Scientist: A histidine on one strand of the target, with several more histidines nearby, meets the tail of our minibinder. The target is a 4,5-dioxygenase from Gammaproteobacteria.

Target sequence: MTFPKNIHENYHAHIYFDQPSAGVAKQLRQQVIEQFSLPVGNFNEKLVGPHLMWSFSITFTSSDFEALIAWLENHRQSFSVLVHALTGDDLKDHTDFAYWLGTPVELNLSGL

Starting binder: QLALLNAAGMTRAERARFYRREFLSYFSAWRERRRANPGADPAEYRRELREMREQFSDIDDLVFI

Backbone model:
């Protein structure tokens, strides 16, 4: 299993949670907002896009990669995190250019 | 502003890619301004980032996937 590699220019990270973990996930989202000057998405208590659990996103670049990924490894606890590139090819971004922290979550790729 | 491209006949995938590029452009410009003005009030930059993000909140499930 390869650790995420910083070989792209732009990225999303998605943190997955469910109803029992939502309170802790909201605290994690707030910690990201306070720790980084990065765009953080809605706290989605619903399925959005290809994501088959509830989630929130973080948008970041190659210059943020090492600091954010290290921080997530230390603070995500048991939350799964998808890290994927933004290259313009949605399917490749969620397959070939996708990396996981923690246990992978199944994605619905049919709309990509 | 962002809703205008629904009328252009673009597919959902085409709109997603366009809005993501627009968002990344706004974010890049904001970051450059912040870097050029490092002594500015952090609360103002945090507010600006939040406002930039909110412009895309209606299409979060399109742009931030």
């Amino acid at each position: 299993m390869t650790f995420p590699k910083n070989i792209h220019e732009n990225y999303h990270a998605h943190i997955y949670f469910d109803q029992p973990s939502a309170g802790v996930a909201k605290q994690l989202r707030q910690q990201v907002i306070e720790q980084f000057s990065l765009p953080v998405g809605n706290f989605n208590e619903k399925l959005v896009g290809p994501h088959l659990m509830w989630s929130f996103s973080i948008t970041f670049t190659s210059s943020d990669f090492e600091a954010l990924i290290a921080w997530l490894e230390n603070h995500r606890q048991s939350f799964s995190v998808l890290v994927h590139a933004l290259t313009g090819d949605d399917l490749k971004d969620h397959t070939d250019f996708a990396y996981w922290l923690g246990t992978p979550v199944e994605l619905n790729l049919s709309g990509l | 502003q962002l809703a205008l491209l629904n009328a252009a006949g673009m597919t959902r995938a085409e709109r997603a890619r366009f809005y993501r590029r627009e968002f990344l452009s706004y974010f890049s410009a904001w970051r450059e301004r912040r870097r050029a003005n490092p002594g500015a009030d952090p609360a103002e930059y945090r507010r600006e980032l939040r406002e930039m993000r909110e412009q895309f909140s209606d299409i979060d499930d399109l742009v931030f996937i």

How do they fit together?

Colleague: Binder helices 2 and 3 lie against the target loop around P39, while the binder's tail reaches that histidine, H12. The structures and every change in binding are computational predictions, unconfirmed by measurement. Each trial is compared with the working design, the best so far.

Scientist: What happens with F64N+I65T, at the tip of the tail?

Colleague: The pair is predicted to be harmless, without improving the working design, and is not kept. F64 rests on target H12, whereas N64 hydrogen-bonds to target S57 and, through its backbone, H51. T65 retains the packing on target P50 and the backbone bonds to the histidines. New polar contacts may offset the missing ring.

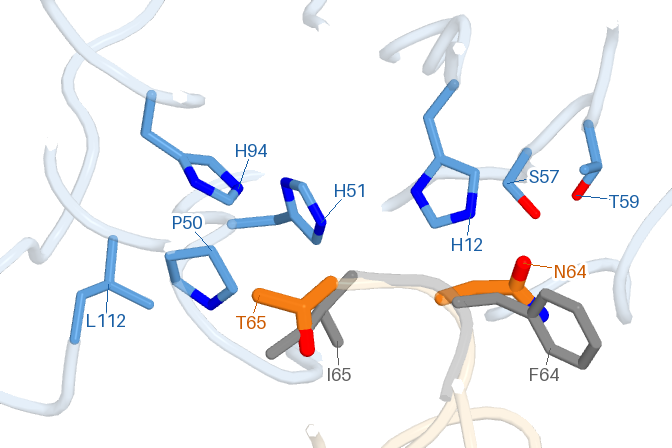
F64N+I65T near target H12, P50, H51 and S57, with old side chains gray, new ones orange and target residues blue. The close-ups each come from a single predicted structure, whose polar contacts are dashed; the text counts only contacts that most of the models share.

Scientist: And S57L+D60S, in helix 3 and the tail?

Colleague: Predicted affinity hardly moves, so neither swap is kept. Binder position 57 goes from no steady contact to grazing target N42, and S60 hydrogen-bonds to N42 where D60 packed against it.

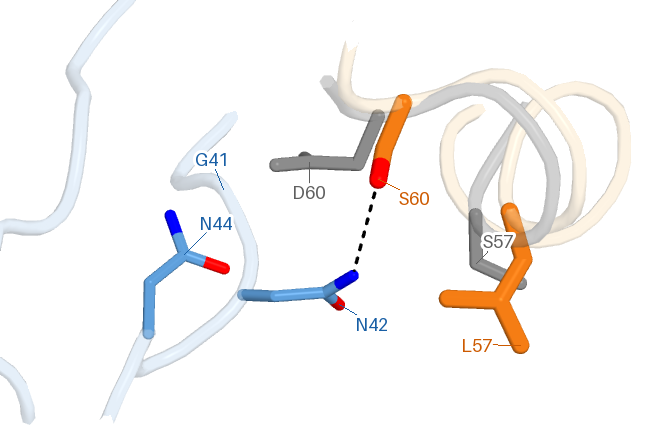
S57L+D60S beside target G41, N42 and N44.

Scientist: What about R20E+D61T, in helix 2 and the tail?

Colleague: That ranks worse. Binder R20 loses its salt bridge to target D90, although E20 reaches target H12 and L86. The other swap gives up packing on target V48. Reversing the charge near an aspartate is a plausible cost, but either swap could be responsible.

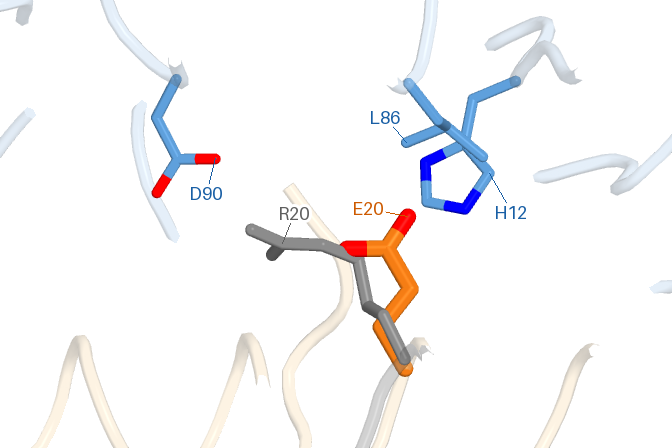
R20E among target H12, L86 and D90.

Scientist: How does F64H fare alone?

Colleague: It is expected to reduce affinity. Phenylalanine lies against target H12, but the smaller, more polar histidine cannot be placed reliably, so its contacts offer no explanation.

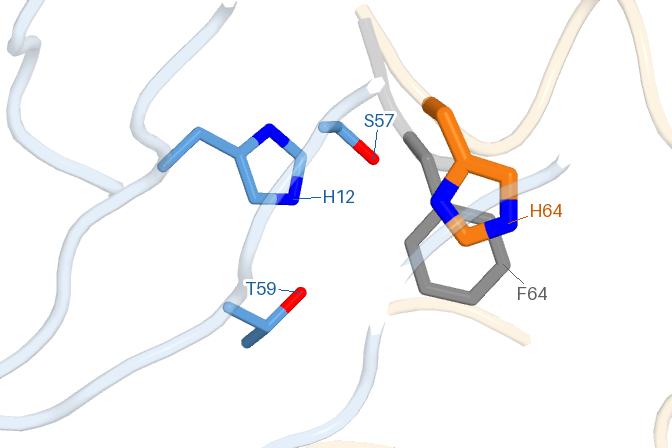
F64H near target H12, S57 and T59.

Scientist: And its neighbor, with I65L?

Colleague: Predicted affinity decreases. Leucine keeps target P50 and adds packing on D90 and L112, while a backbone bond shifts from target H51 to H14. Farther away, binder F23 loses target T59, and binder L49 loses target S37 and L38. The altered branching may suit the tip at the expense of how the helices sit.

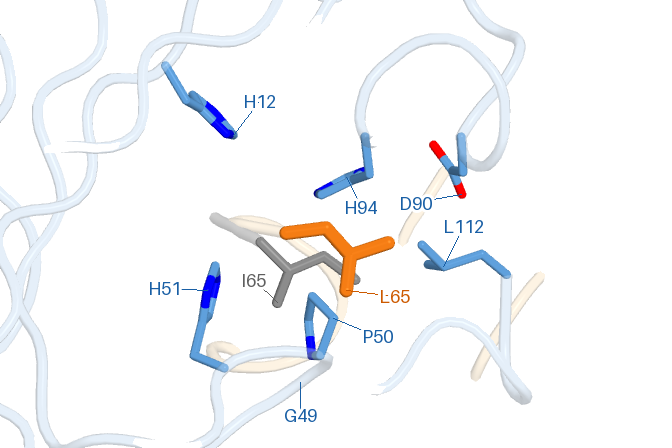
I65L with target P50, H51, D90 and L112.

Scientist: What about leucine one position earlier, F64L?

Colleague: That swap is expected to reduce affinity greatly. It removes the ring that rests on target H12, and where the leucine would sit is unclear, so the contacts cannot settle the cause. A nonpolar side chain alone does not seem to be enough here, and the flat shape of phenylalanine may matter.

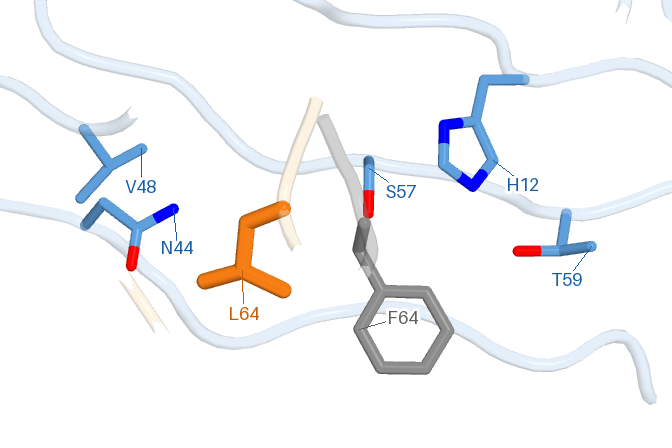
F64L near target H12, N44, V48, S57 and T59.

Scientist: What does F27W+D60A do, in helix 2 and the tail?

Colleague: It is predicted to be harmful. Binder F27 touches target P39, and the larger tryptophan spreads onto target L38, T59, F60 and T61 too. Meanwhile A60 only brushes target N42, and binder R31 loses its bond to target S63. Broader packing is evidently no guarantee of a better ranking.

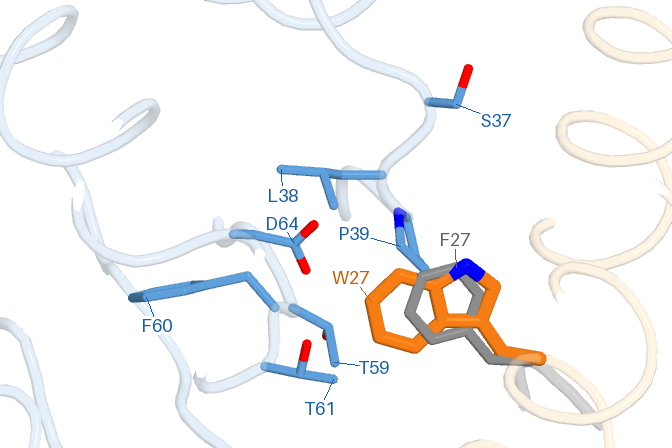
F27W against target L38, P39, T59, F60 and T61.

Scientist: Staying in helix 2, what about F23P?

Colleague: It ranks far worse. F23 covers target P39 and T59, and the proline's placement is uncertain. Proline removes the aromatic surface and lacks the backbone hydrogen a helix uses, so both packing and helix shape probably suffer.

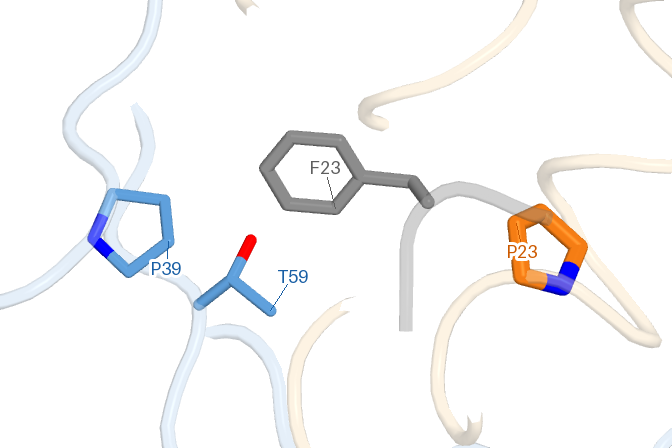
F23P beside target P39 and T59.

Scientist: And Y45Q+I65Q, in helix 3 and at the tip?

Colleague: This pair is predicted to be helpful, and it replaces the starting sequence as the working design. Y45 has no steady partner, but Q45 hydrogen-bonds to target S37. Q65 keeps target P50, adds G49, and bonds through its backbone to target H12 and H84 rather than H51, H84 and H94. Binder R17 gains a salt bridge to target D90, while binder R31 and R34 lose bonds to target S63 and S37. Glutamine may suit these polar surroundings, but neither swap can be credited alone.

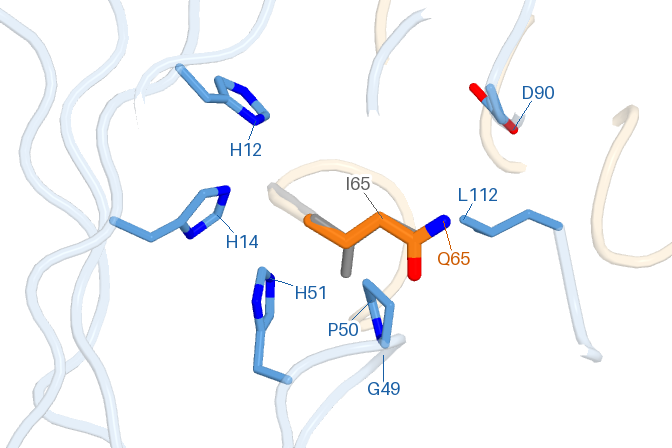
I65Q near target H12, G49, P50 and H51.

Scientist: From there, what does S57E do in helix 3?

Colleague: It ranks about the same and is left out. The binder's serine only skims target N42, and glutamate finds no lasting partner, so little seems to be at stake.

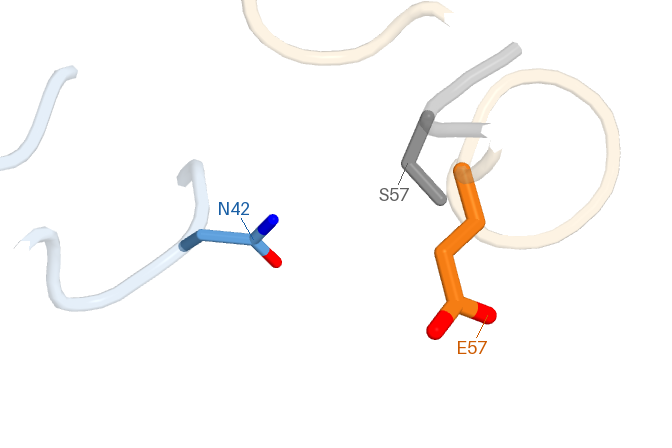
Binder S57E beside target N42.

Scientist: How about R53M, a turn earlier in that helix?

Colleague: Predicted affinity increases greatly, and the swap joins the working design. Arginine lies along target V40 and G41, bonding to the V40 backbone. Methionine instead settles on target P39, whose nonpolar ring plausibly suits a flexible, uncharged side chain. Binder S57 and D60 also gain hydrogen bonds to target N42, though Q65 lets go of target H12 and G49. Part of the benefit may come from better seating along that target loop.

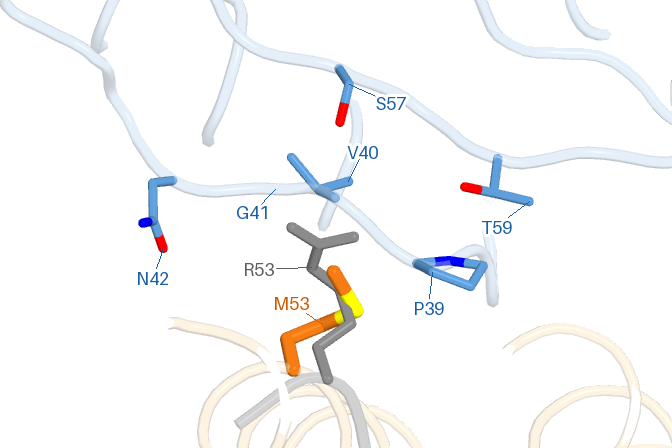
R53M with target P39, V40, G41 and N42.

Scientist: Back in the tail, what about F64Y?

Colleague: It is predicted to be harmful. The ring leaves target H12 for G41, and its backbone bonds to target S57. Binder R20 also loses its packing on target L86. The added hydroxyl may not fit where phenylalanine sits.

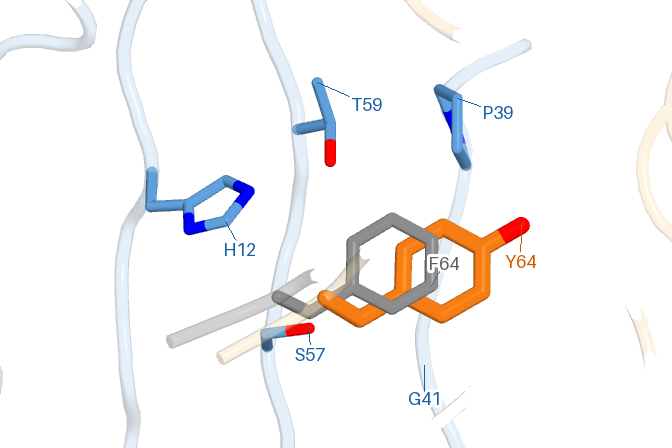
F64Y among target H12, G41 and S57.

Scientist: And D60L+V63T, both in the tail?

Colleague: Together they are expected to reduce affinity sharply. Binder D60 now hydrogen-bonds to target N44 and the N42 backbone, which leucine's side chain cannot do, and L60 scarcely reaches N42. Position 63 grazes target H12 either way. Helix 2 also loses contacts with target L86, T59 and T61. The trial does not separate the two swaps.

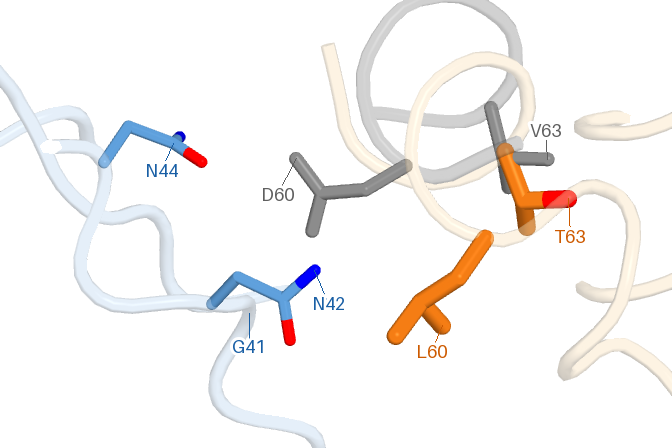
D60L+V63T with target G41, N42 and N44.

Scientist: What does D60A do alone?

Colleague: It is predicted to be harmless, though it is not carried forward. Alanine gives up the same hydrogen bonds, so their loss alone is unlikely to explain the previous trial. Leucine's bulk or V63T may matter there. This also casts suspicion on tryptophan in F27W+D60A, although the working design has changed since.

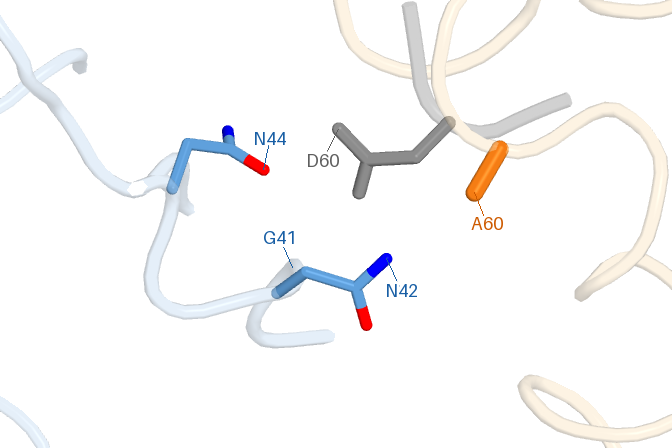
D60A beside target G41, N42 and N44.

Scientist: What about M10L+F64Y, pairing an early loop with the tail?

Colleague: That ranks far worse. Binder position 10 has no steady target contact before or after. Tyrosine again trades target H12 for G41, and binder S57 loses its bonds to target N42. The contacts do not clearly explain why the drop exceeds that of F64Y alone.

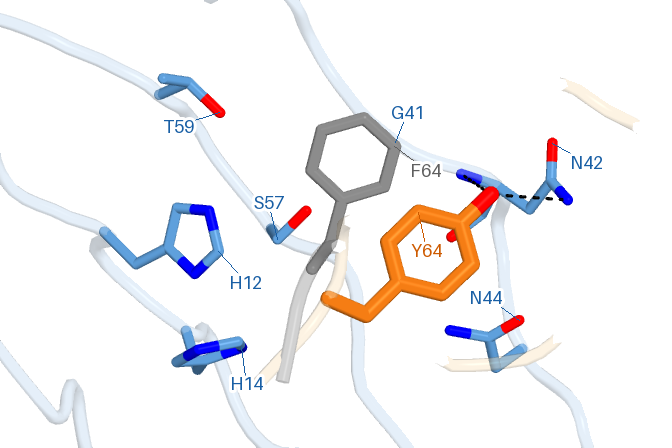
F64Y near target H12, G41 and N42.

Scientist: And R34M+S57E, in helices 2 and 3?

Colleague: Predicted affinity is essentially unchanged, and the working design stays. Binder R34 no longer holds the target, and neither does methionine. E57 loses serine's side-chain bond to target N42 but retains the backbone bond.

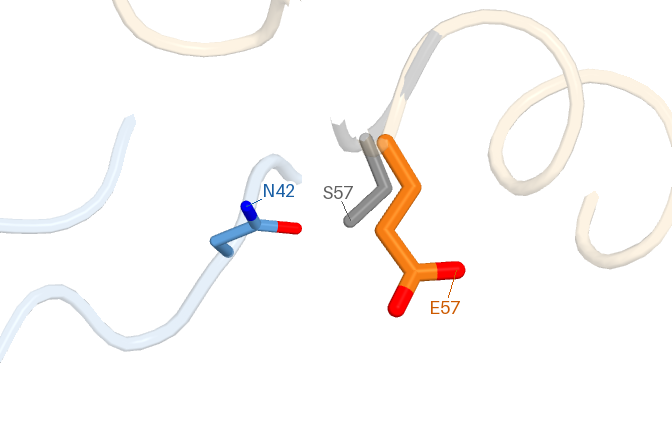
Binder S57E next to target N42.

Scientist: How does S57H compare?

Colleague: It ranks level with the working design and is not adopted. Histidine keeps the backbone bond to target N42 and replaces serine's side-chain bond with packing. The serine hydroxyl appears dispensable.

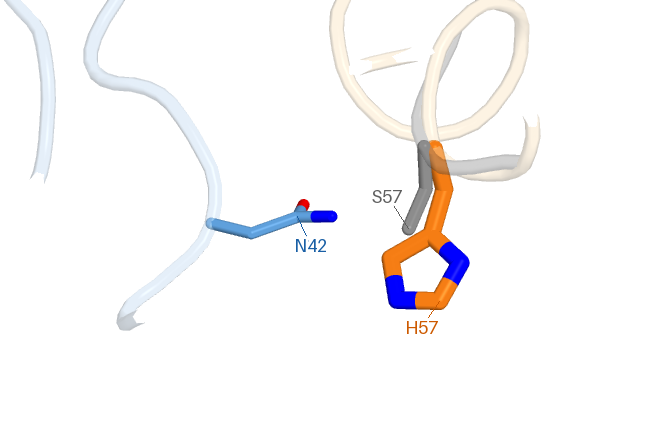
Binder S57H against target N42.

Scientist: What happens with S57E+F64Y?

Colleague: Predicted affinity decreases steeply. E57 loses the bonds to target N42, and Y64 merely brushes target H12, H14, H51 and S57 instead of resting on H12. Binder D60 also loses its bond to target N44. Tyrosine is the likelier culprit given its effect alone, though glutamate may compound it.

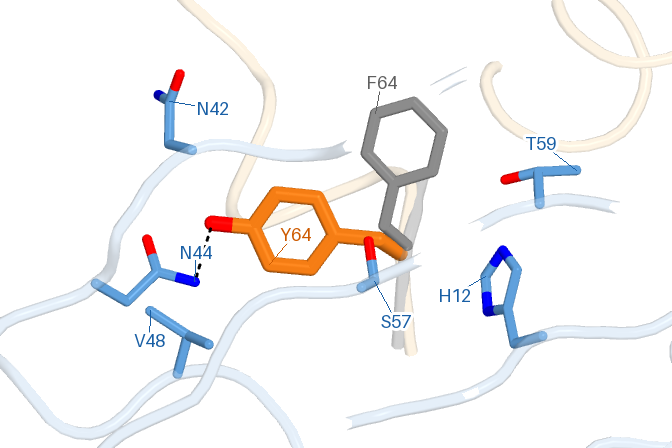
F64Y with target H12, N42, N44 and S57.

Scientist: And R46K+L49D, in helix 3?

Colleague: The pair is predicted to be very harmful. R46 leans on target I33, while lysine bonds to that residue's backbone. L49 spans target S37, L38 and P39, but aspartate hardly reaches even S37. Putting a charge against this largely nonpolar patch is the likely cost, although no variant isolates it.

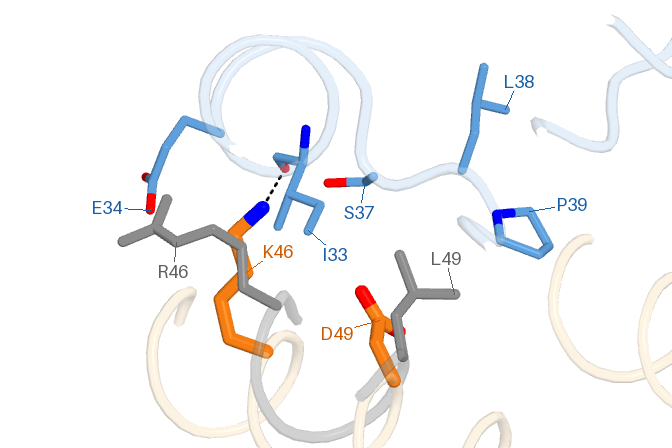
R46K+L49D along target I33, S37, L38 and P39.

Scientist: Which design comes out best overall?

Colleague: The one carrying Y45Q+R53M+I65Q. It ranks far better than the start, and its interface is predicted with confidence.

Final binder: QLALLNAAGMTRAERARFYRREFLSYFSAWRERRRANPGADPAEQRRELREMMEQFSDIDDLVFQ

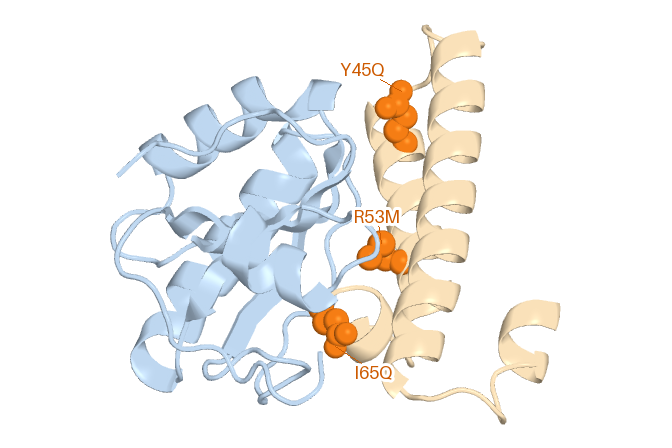
The whole final complex, with the target pale blue, the binder pale orange and side chains that differ from the start as orange spheres.

Scientist: So what does this target want from a binder?

Colleague: The predictions favor nonpolar packing around target P39, supplied by binder F23, F27, L49 and M53. Methionine in place of arginine at 53 is the clearest single gain. Around that patch, they favor a design with binder R17 and R20 facing target D90, and binder R31 facing target D64. Glutamines at 45 and 65 are favored as a pair, one bonding to target S37 and the other resting on target P50 with its backbone toward H84 and H94.

At binder position 64, they favor phenylalanine against target H12 over histidine, leucine or tyrosine. Asparagine holds level in its only trial, alongside I65T. Binder position 57 is fairly tolerant, and 60 accepts small side chains. The predictions argue against proline at 23 and leucine at 65. With less certainty, because these swaps come in pairs, they also argue against acidic residues at 20 or 49, tryptophan at 27 and leucine at 60.